# Side-chain swaps in a minibinder against HPr

The target was the bacterial phosphocarrier protein HPr.

Target sequence: MKHEQTFTIINRLGLHARAAAKFVTTASQFNADIHVSRDSRQVNGKSIMGVMMLAAAKGTEIEVTAEGDDAESALQAIGELIANFFGEGQ

Starting binder sequence: GYRLTTFILDKIGGELVLIFEESKEVDAKNLKEAIELAKPVREKLLKFAKENGLDPEETDVDIHVFPSGMVMVYLDAPKFLIVVLIENVN

Structure prediction before any mutation:
Amino acid sequence: MKHEQTFTIINRLGLHARAAAKFVTTASQFNADIHVSRDSRQVNGKSIMGVMMLAAAKGTEIEVTAEGDDAESALQAIGELIANFFGEGQ
Amino acid sequence: GYRLTTFILDKIGGELVLIFEESKEVDAKNLKEAIELAKPVREKLLKFAKENGLDPEETDVDIHVFPSGMVMVYLDAPKFLIVVLIENVN
């Protein structure tokens, strides 16, 4: 089952190395195929170099697509990570 | 076996531009040994940051271990990013 959701990056530093690592770690806990898009650029959500290359700053919208049995749970976890500022307090 | 790949990327206009990539085989047999190899890399990056006067408030140097067993060492600064990946490439 394919699920898709748009998130806004809200942490101060955006998808910098530490945040990107947390994104990839969270995404990698799920069996679903996960892809992340910024504008027209799409990357593998389980690839650290891919996610970092998006360079999504604060205020940027990203579209996350998850496909697989646990796709909905993957999007929920990713959404919670983003909403919690990737654990950065800001 | 394990492979160590170094990436150096410039931060230009909100984008990452790859300017250097090099891989080499390294003598590690398991995750524990890969983490041990990452420690001197982290120290070298910390030394580089100090020697080049990088602002410690804006420069992040750390090690991250992914669920896959890949180990990343990085220096994330305002104008550039250094990433070292150590991973099993069976």

All structures were generated by a model, and the effects on binding were predicted from them rather than measured.

## The central hydrophobic patch and the strands around it

The first candidate put isoleucine in place of the binder's Phe66, on strand 3, and was expected to be a weaker binder than the starting design. The phenyl ring had rested against Ala21, Val24 and Ile48 of HPr, whereas isoleucine only grazed Val24 and Thr25. The binder's Leu81 also lost touch with target Met52. Isoleucine is hydrophobic too, so the loss probably came from its shorter reach and different shape.

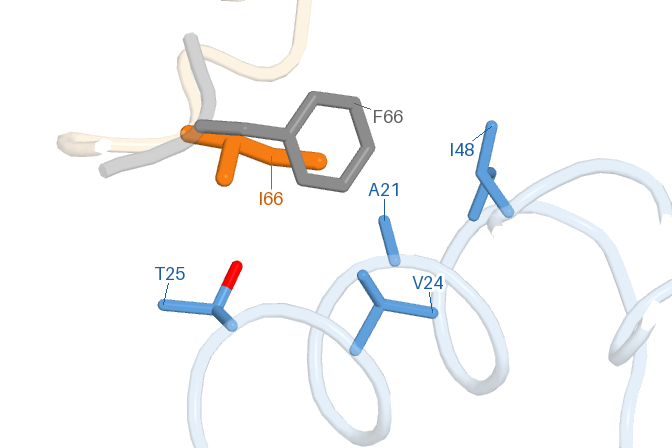
Isoleucine in place of Phe66, with the old side chain in gray, the new one in orange, and target residues Ala21, Val24, Thr25 and Ile48 in blue. Throughout, dashed lines are the polar contacts of just the one model drawn; some don't hold up in repeat predictions, and the text doesn't count them.

With proline in place of Asp10, on strand 1, the design was expected to be a much weaker binder. The aspartate had made no lasting contact with HPr, yet the variant could not be placed reliably on the target. Proline lacks a backbone amide hydrogen and restricts the chain's angles, so it may have distorted the strand.

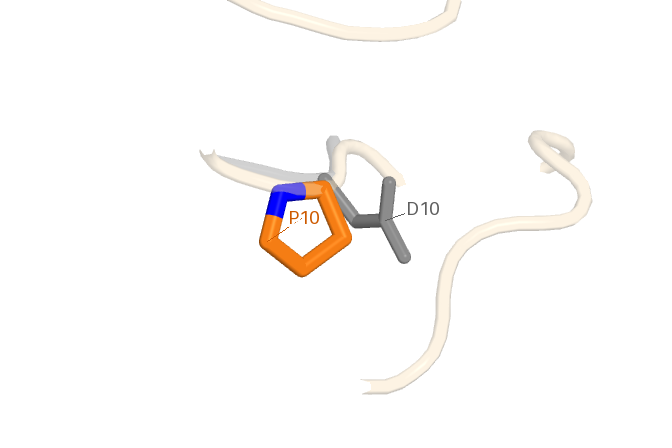
Proline in place of Asp10, overlaid on the earlier design's pose, with no target residue near enough to draw.

Asparagine in place of Val83, on strand 5, gave a candidate expected to bind more weakly. Valine had lain against the target's Met49 and Met52, and asparagine kept only Met52. A polar amide is a poor partner for methionine and is less at home in a strand than valine, either of which could explain the result.

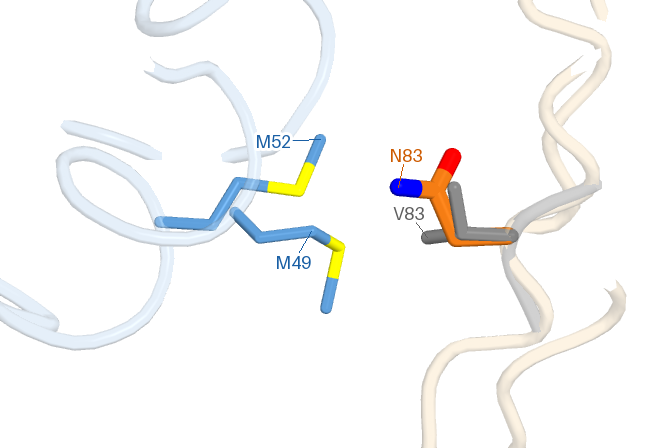
Asparagine in place of Val83, beside target Met49 and Met52.

Serine in place of Leu9, on strand 1, was expected to make a stronger binder. Leucine had touched Met49 and Met53 of HPr, while the small, polar serine made no persistent contact, so the contacts did not explain the gain. This candidate replaced the starting design as the best design so far, and Ser9 was carried forward.

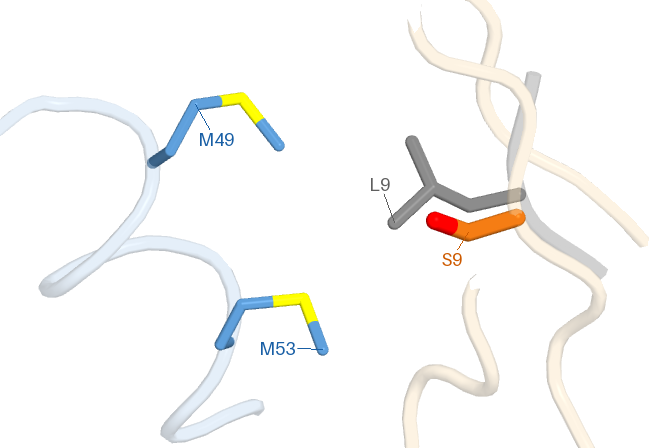
Serine in place of Leu9, beside target Met49 and Met53.

## Strands 3 and 4 against the target's helices

A candidate with valine in place of Phe66 was expected to be a far weaker binder than the best design so far. With the ring gone from target Ala21, Val24 and Ile48, no dependable bound arrangement emerged. Valine is even smaller than isoleucine and presumably could not span this patch.

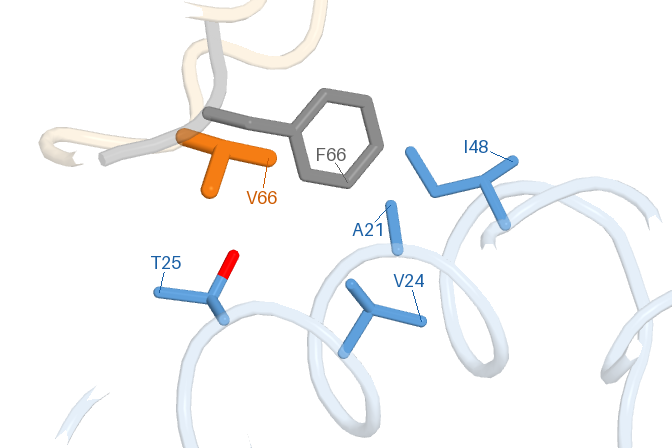
Valine in place of Phe66, with target Ala21, Val24, Thr25 and Ile48.

Glutamine in place of Met72, on strand 4, was expected to weaken binding greatly. Methionine had leaned on the target's Ile48, and after the swap the binder's position became uncertain. The two side chains are similar in length, which suggested a problem of polarity: an amide next to a hydrocarbon surface gives up water without gaining hydrogen bonds in return.

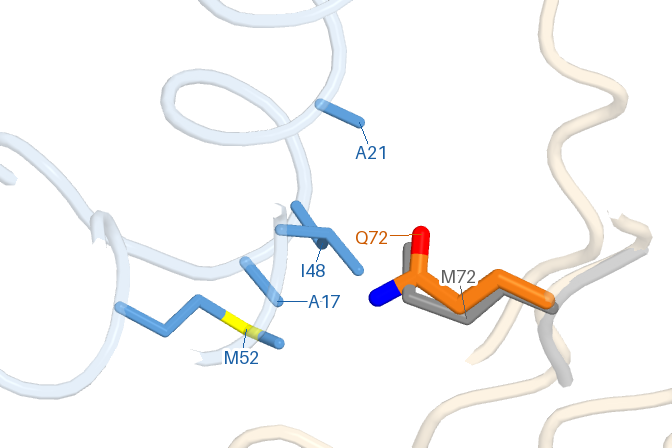
Glutamine in place of Met72, with target Ala17, Ala21, Ile48 and Met52.

The next candidate combined valine in place of Phe66 with aspartate in place of Tyr74, and was expected to be a much weaker binder. In the best design so far, Phe66 covered target Ala21, Val24 and Ile48, and Tyr74, on strand 4, lay against target Ala17. Without these rings the model found no convincing complex. The valine swap had already done badly alone, so the aspartate's share could not be judged.

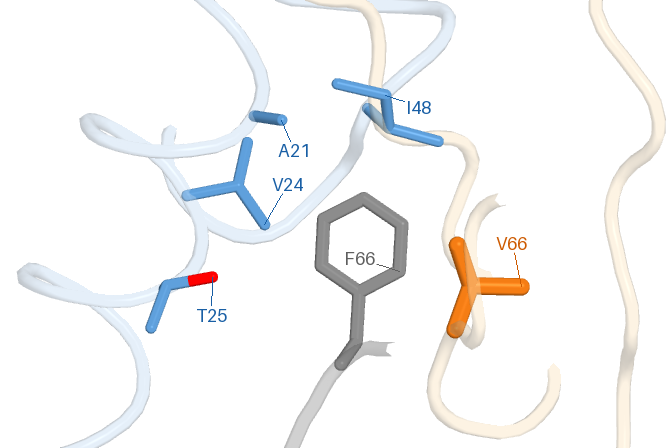
Valine in place of Phe66, overlaid on the earlier design's pose, with target Ala21, Val24, Thr25 and Ile48.

When leucine stood in place of Phe66, the expectation was a far weaker binder. Leucine still reached target Ala21 and Ile48 but missed Val24. Elsewhere, the binder's His64 lost its hydrogen bond to target Thr25, and its Leu81 and Val83 parted from target Met52 and Met49, respectively. A new backbone hydrogen bond from binder Gly14 to target Arg38, and new packing of binder Met72 against target Met52, did not make up for this. Isoleucine, valine and leucine had now all fallen short, suggesting that the site needed the breadth of a flat ring as well as hydrophobicity.

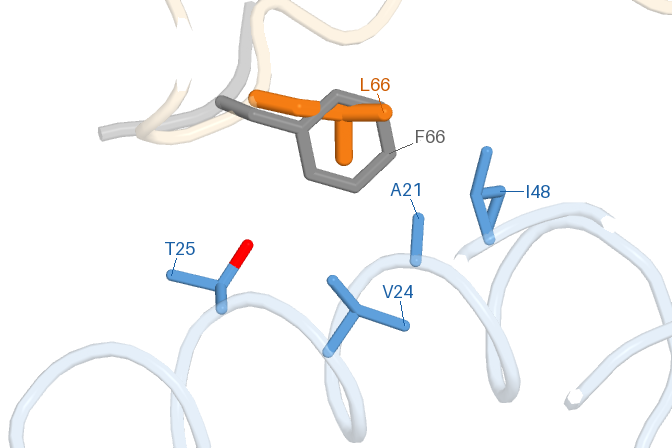
Leucine in place of Phe66, with target Ala21, Val24, Thr25 and Ile48.

Lysine in place of Asp60, on strand 3, produced what was expected to be a much weaker binder. The aspartate had formed a salt bridge with Arg18 of HPr, and the lysine variant had no well-defined placement. Reversing the charge probably turned an attraction to that arginine into a repulsion.

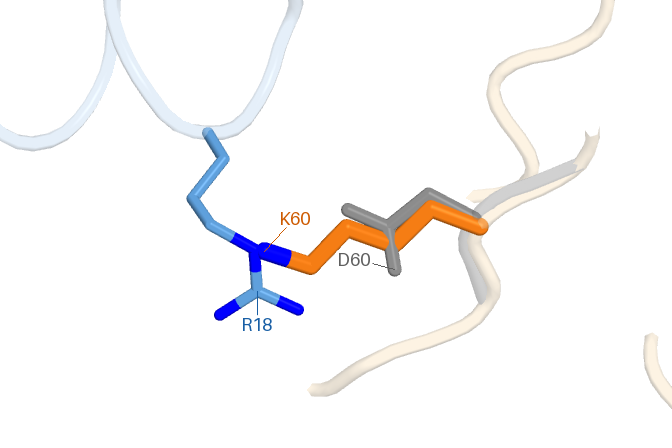
Lysine in place of Asp60, overlaid on the earlier design's pose, with target Arg18.

Asparagine in place of His64 came together with lysine in place of Leu81, and this candidate was expected to bind far more weakly. His64, on strand 3, had touched target Ala21 and hydrogen-bonded to Thr25, while Leu81, on strand 5, had met target Met52. The variant could not be positioned with confidence. The shorter asparagine may have missed the threonine, or lysine may have brought a charge onto a nonpolar surface, but neither swap was tested alone.

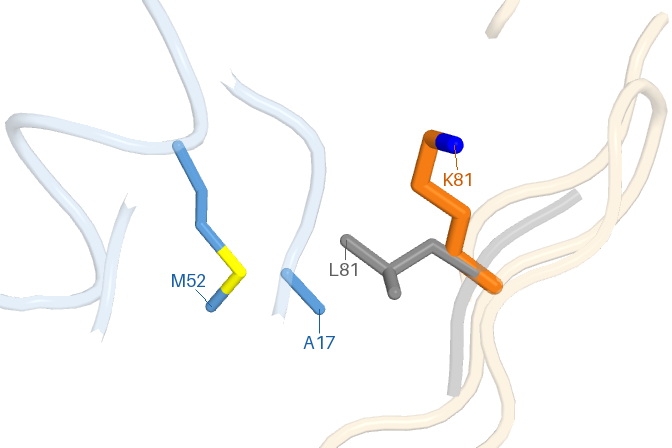
Lysine in place of Leu81, overlaid on the earlier design's pose, with target Ala17 and Met52.

Valine in place of His64, paired with isoleucine in place of Met72, was expected to yield a much weaker binder. Valine kept the contact with target Ala21 and isoleucine kept the one with target Ile48. However, valine's side chain could not hydrogen-bond to target Thr25, and the binder's Leu85 came away from Ile48. The blame could not be divided between the swaps, although touching the same hydrophobic partners was evidently not enough.

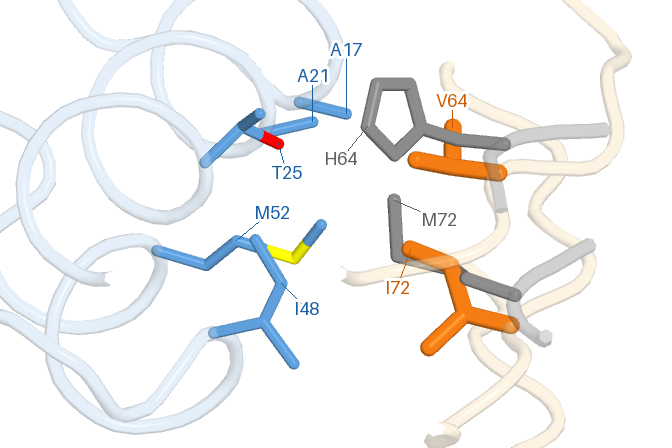
Isoleucine in place of Met72 and valine in place of His64, with target Ala17, Ala21, Thr25, Ile48 and Met52.

## Strands 1 and 2

With lysine in place of Phe7, on strand 1, the candidate was expected to be a much stronger binder. Lysine lay against target Met49 as phenylalanine had, which is plausible because its long hydrocarbon stem can pack while its charged tip stays in water. Meanwhile, binder Val83 lost contact with target Met49 and Met52, and binder Leu85 with target Ile48, so the contacts offered no clear reason for so large a gain. Lys7 joined Ser9 in the new best design so far.

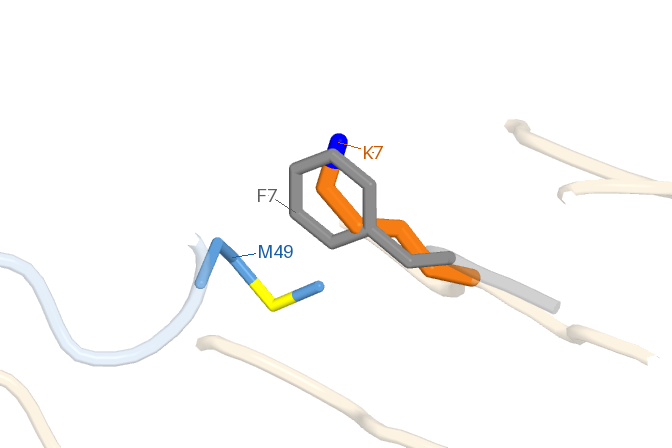
Lysine in place of Phe7, beside target Met49.

Arginine in place of Lys24, on strand 2, left the expected binding about the same. Neither side chain engaged HPr consistently, and the swap preserved the positive charge. The binder's Leu85 picked up a contact with target Met49 without evident benefit, and Lys24 was retained.

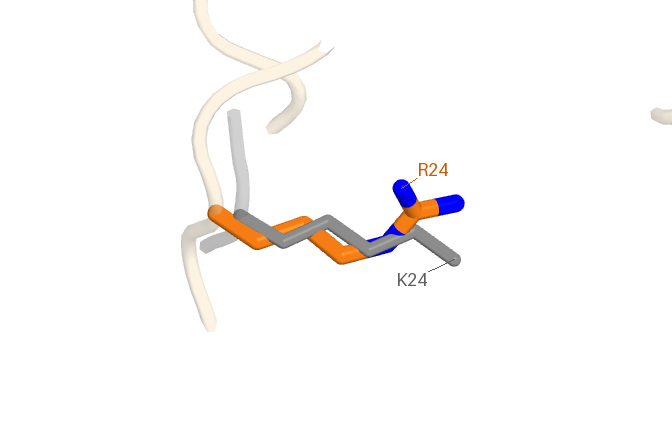
Arginine in place of Lys24, with no target residue near enough to draw.

## Acidic side chains and the central patch

A candidate carrying aspartate in place of Glu58 and aspartate in place of Phe66 was expected to be a far weaker binder. In the best design so far, the loop residue Glu58 formed a salt bridge with target Arg12, and Phe66 still sat on target Ala21, Val24 and Ile48. No trustworthy complex was obtained for the variant. A small, charged group on that hydrophobic patch was a likely cause, given the earlier swaps at position 66, but shortening the acid in the loop may also have mattered.

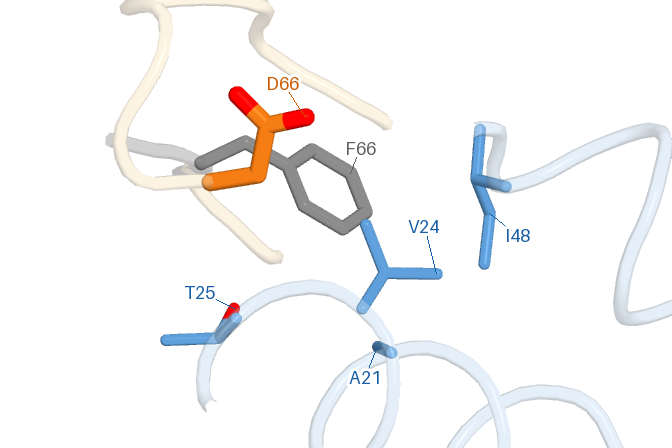
Aspartate in place of Phe66, overlaid on the earlier design's pose, with target Ala21, Val24, Thr25 and Ile48.

Glutamate in place of Asp10 was expected to make the binder neither appreciably stronger nor weaker, and it was not kept. Neither acid held a contact with HPr. The tolerance for glutamate supported the idea that proline had acted through the backbone at this position.

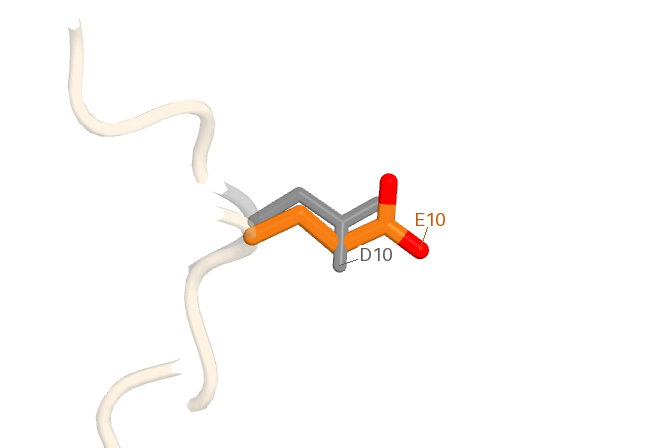
Glutamate in place of Asp10, with no target residue near enough to draw.

For asparagine in place of Asp76, on strand 4, a much weaker binder was expected. Aspartate had nestled against target Ala17 and hydrogen-bonded to its backbone, whereas the variant's binding position was unresolved. Ala17 lies at the start of a helix, where free backbone NH groups and the helix dipole favor a negative charge. Asparagine has nearly the same shape but is neutral, so the charge was probably what counted.

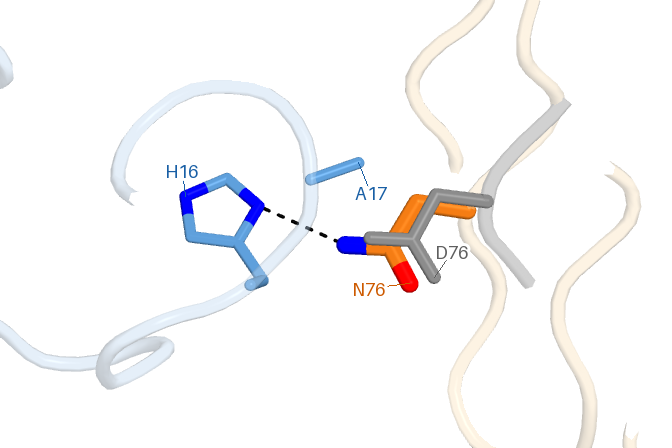
Asparagine in place of Asp76, with target His16 and Ala17.

## The surface around the target's Ile48 and Met49

Leucine in place of Ser9, together with leucine in place of Met70, was expected to give a stronger binder. The restored Leu9 again met target Met49 and Met53, and binder Leu85 gained a contact with Met49. On strand 4, Leu70 only brushed target Ile48, against which methionine had packed. Neither swap could be credited alone, especially as removing Leu9 had helped earlier, when position 7 was still phenylalanine. The value of Leu9 may have depended on that neighbor, or Leu70 may have supplied the gain. Both were carried into the best design so far.

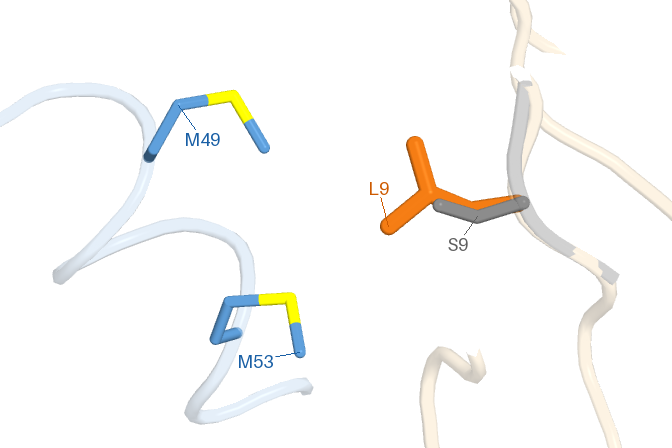
Leucine in place of Ser9, beside target Met49 and Met53.

With isoleucine in place of Leu70, the candidate was expected to bind about as well as the best design so far. Leucine's glancing contact with target Ile48 disappeared, which suggested that it had contributed little. Leu70 stayed.

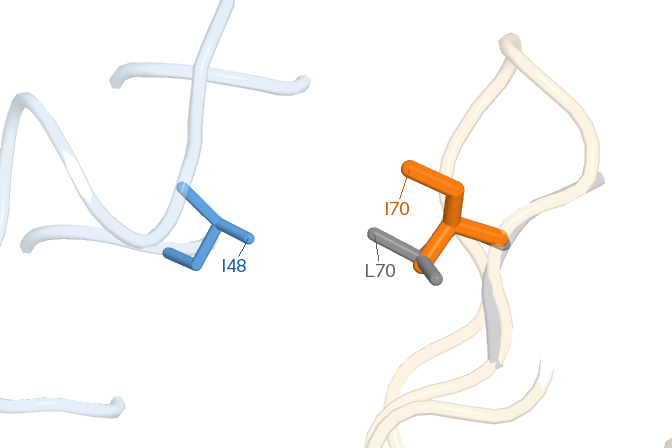
Isoleucine in place of Leu70, near target Ile48.

## The interface as a whole

The best design overall carried lysine in place of Phe7 and leucine in place of Met70, with position 9 back at its original leucine. It was expected to be a much stronger binder than the starting design, and its interface was modelled with confidence.

Final binder sequence: GYRLTTKILDKIGGELVLIFEESKEVDAKNLKEAIELAKPVREKLLKFAKENGLDPEETDVDIHVFPSGLVMVYLDAPKFLIVVLIENVN

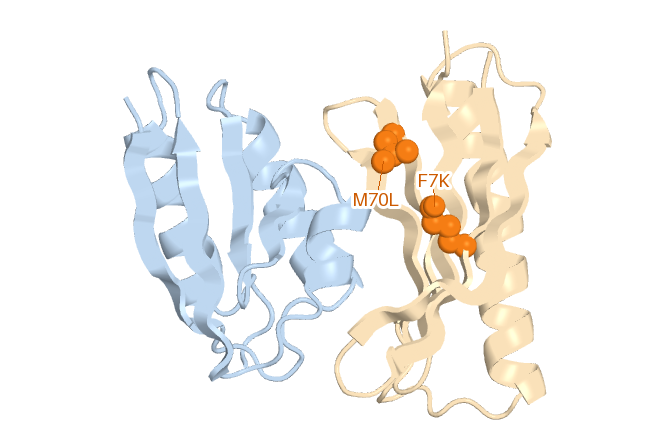
The whole final complex, with HPr in pale blue, the binder in pale orange, and the side chains that differ from the start as orange spheres.

The predictions favored a binder whose strands 3 and 4 laid large nonpolar side chains against HPr's helices. The clearest preference was for binder Phe66 over target Ala21, Val24 and Ile48, supported by Met72 on Ile48. Beside this patch they favored acids, with binder Asp60 and Asp62 paired with target Arg18, and Asp76 at the backbone of target Ala17, although Asp62 itself was never varied. The binder's His64 and Tyr74 combined packing with hydrogen bonds to target Thr25 and Arg18, respectively, but they were changed only in paired swaps, so their individual importance was less certain.

The target's Met49, Met52 and Met53 were covered by the binder's Leu9, Leu16, Leu81 and Leu85 together with Lys7, and binder Glu15 formed salt bridges with target Arg38 and Arg41. On this side, the predictions strongly preferred lysine to phenylalanine at binder position 7 and preferred valine to asparagine at 83. Position 70 accepted leucine and isoleucine about equally.

The changes to avoid, as far as the predictions showed, were a smaller side chain at binder position 66, a polar amide at 72 or 83, reversal of the negative charge at 60 or its removal at 76, and proline within strand 1 at position 10.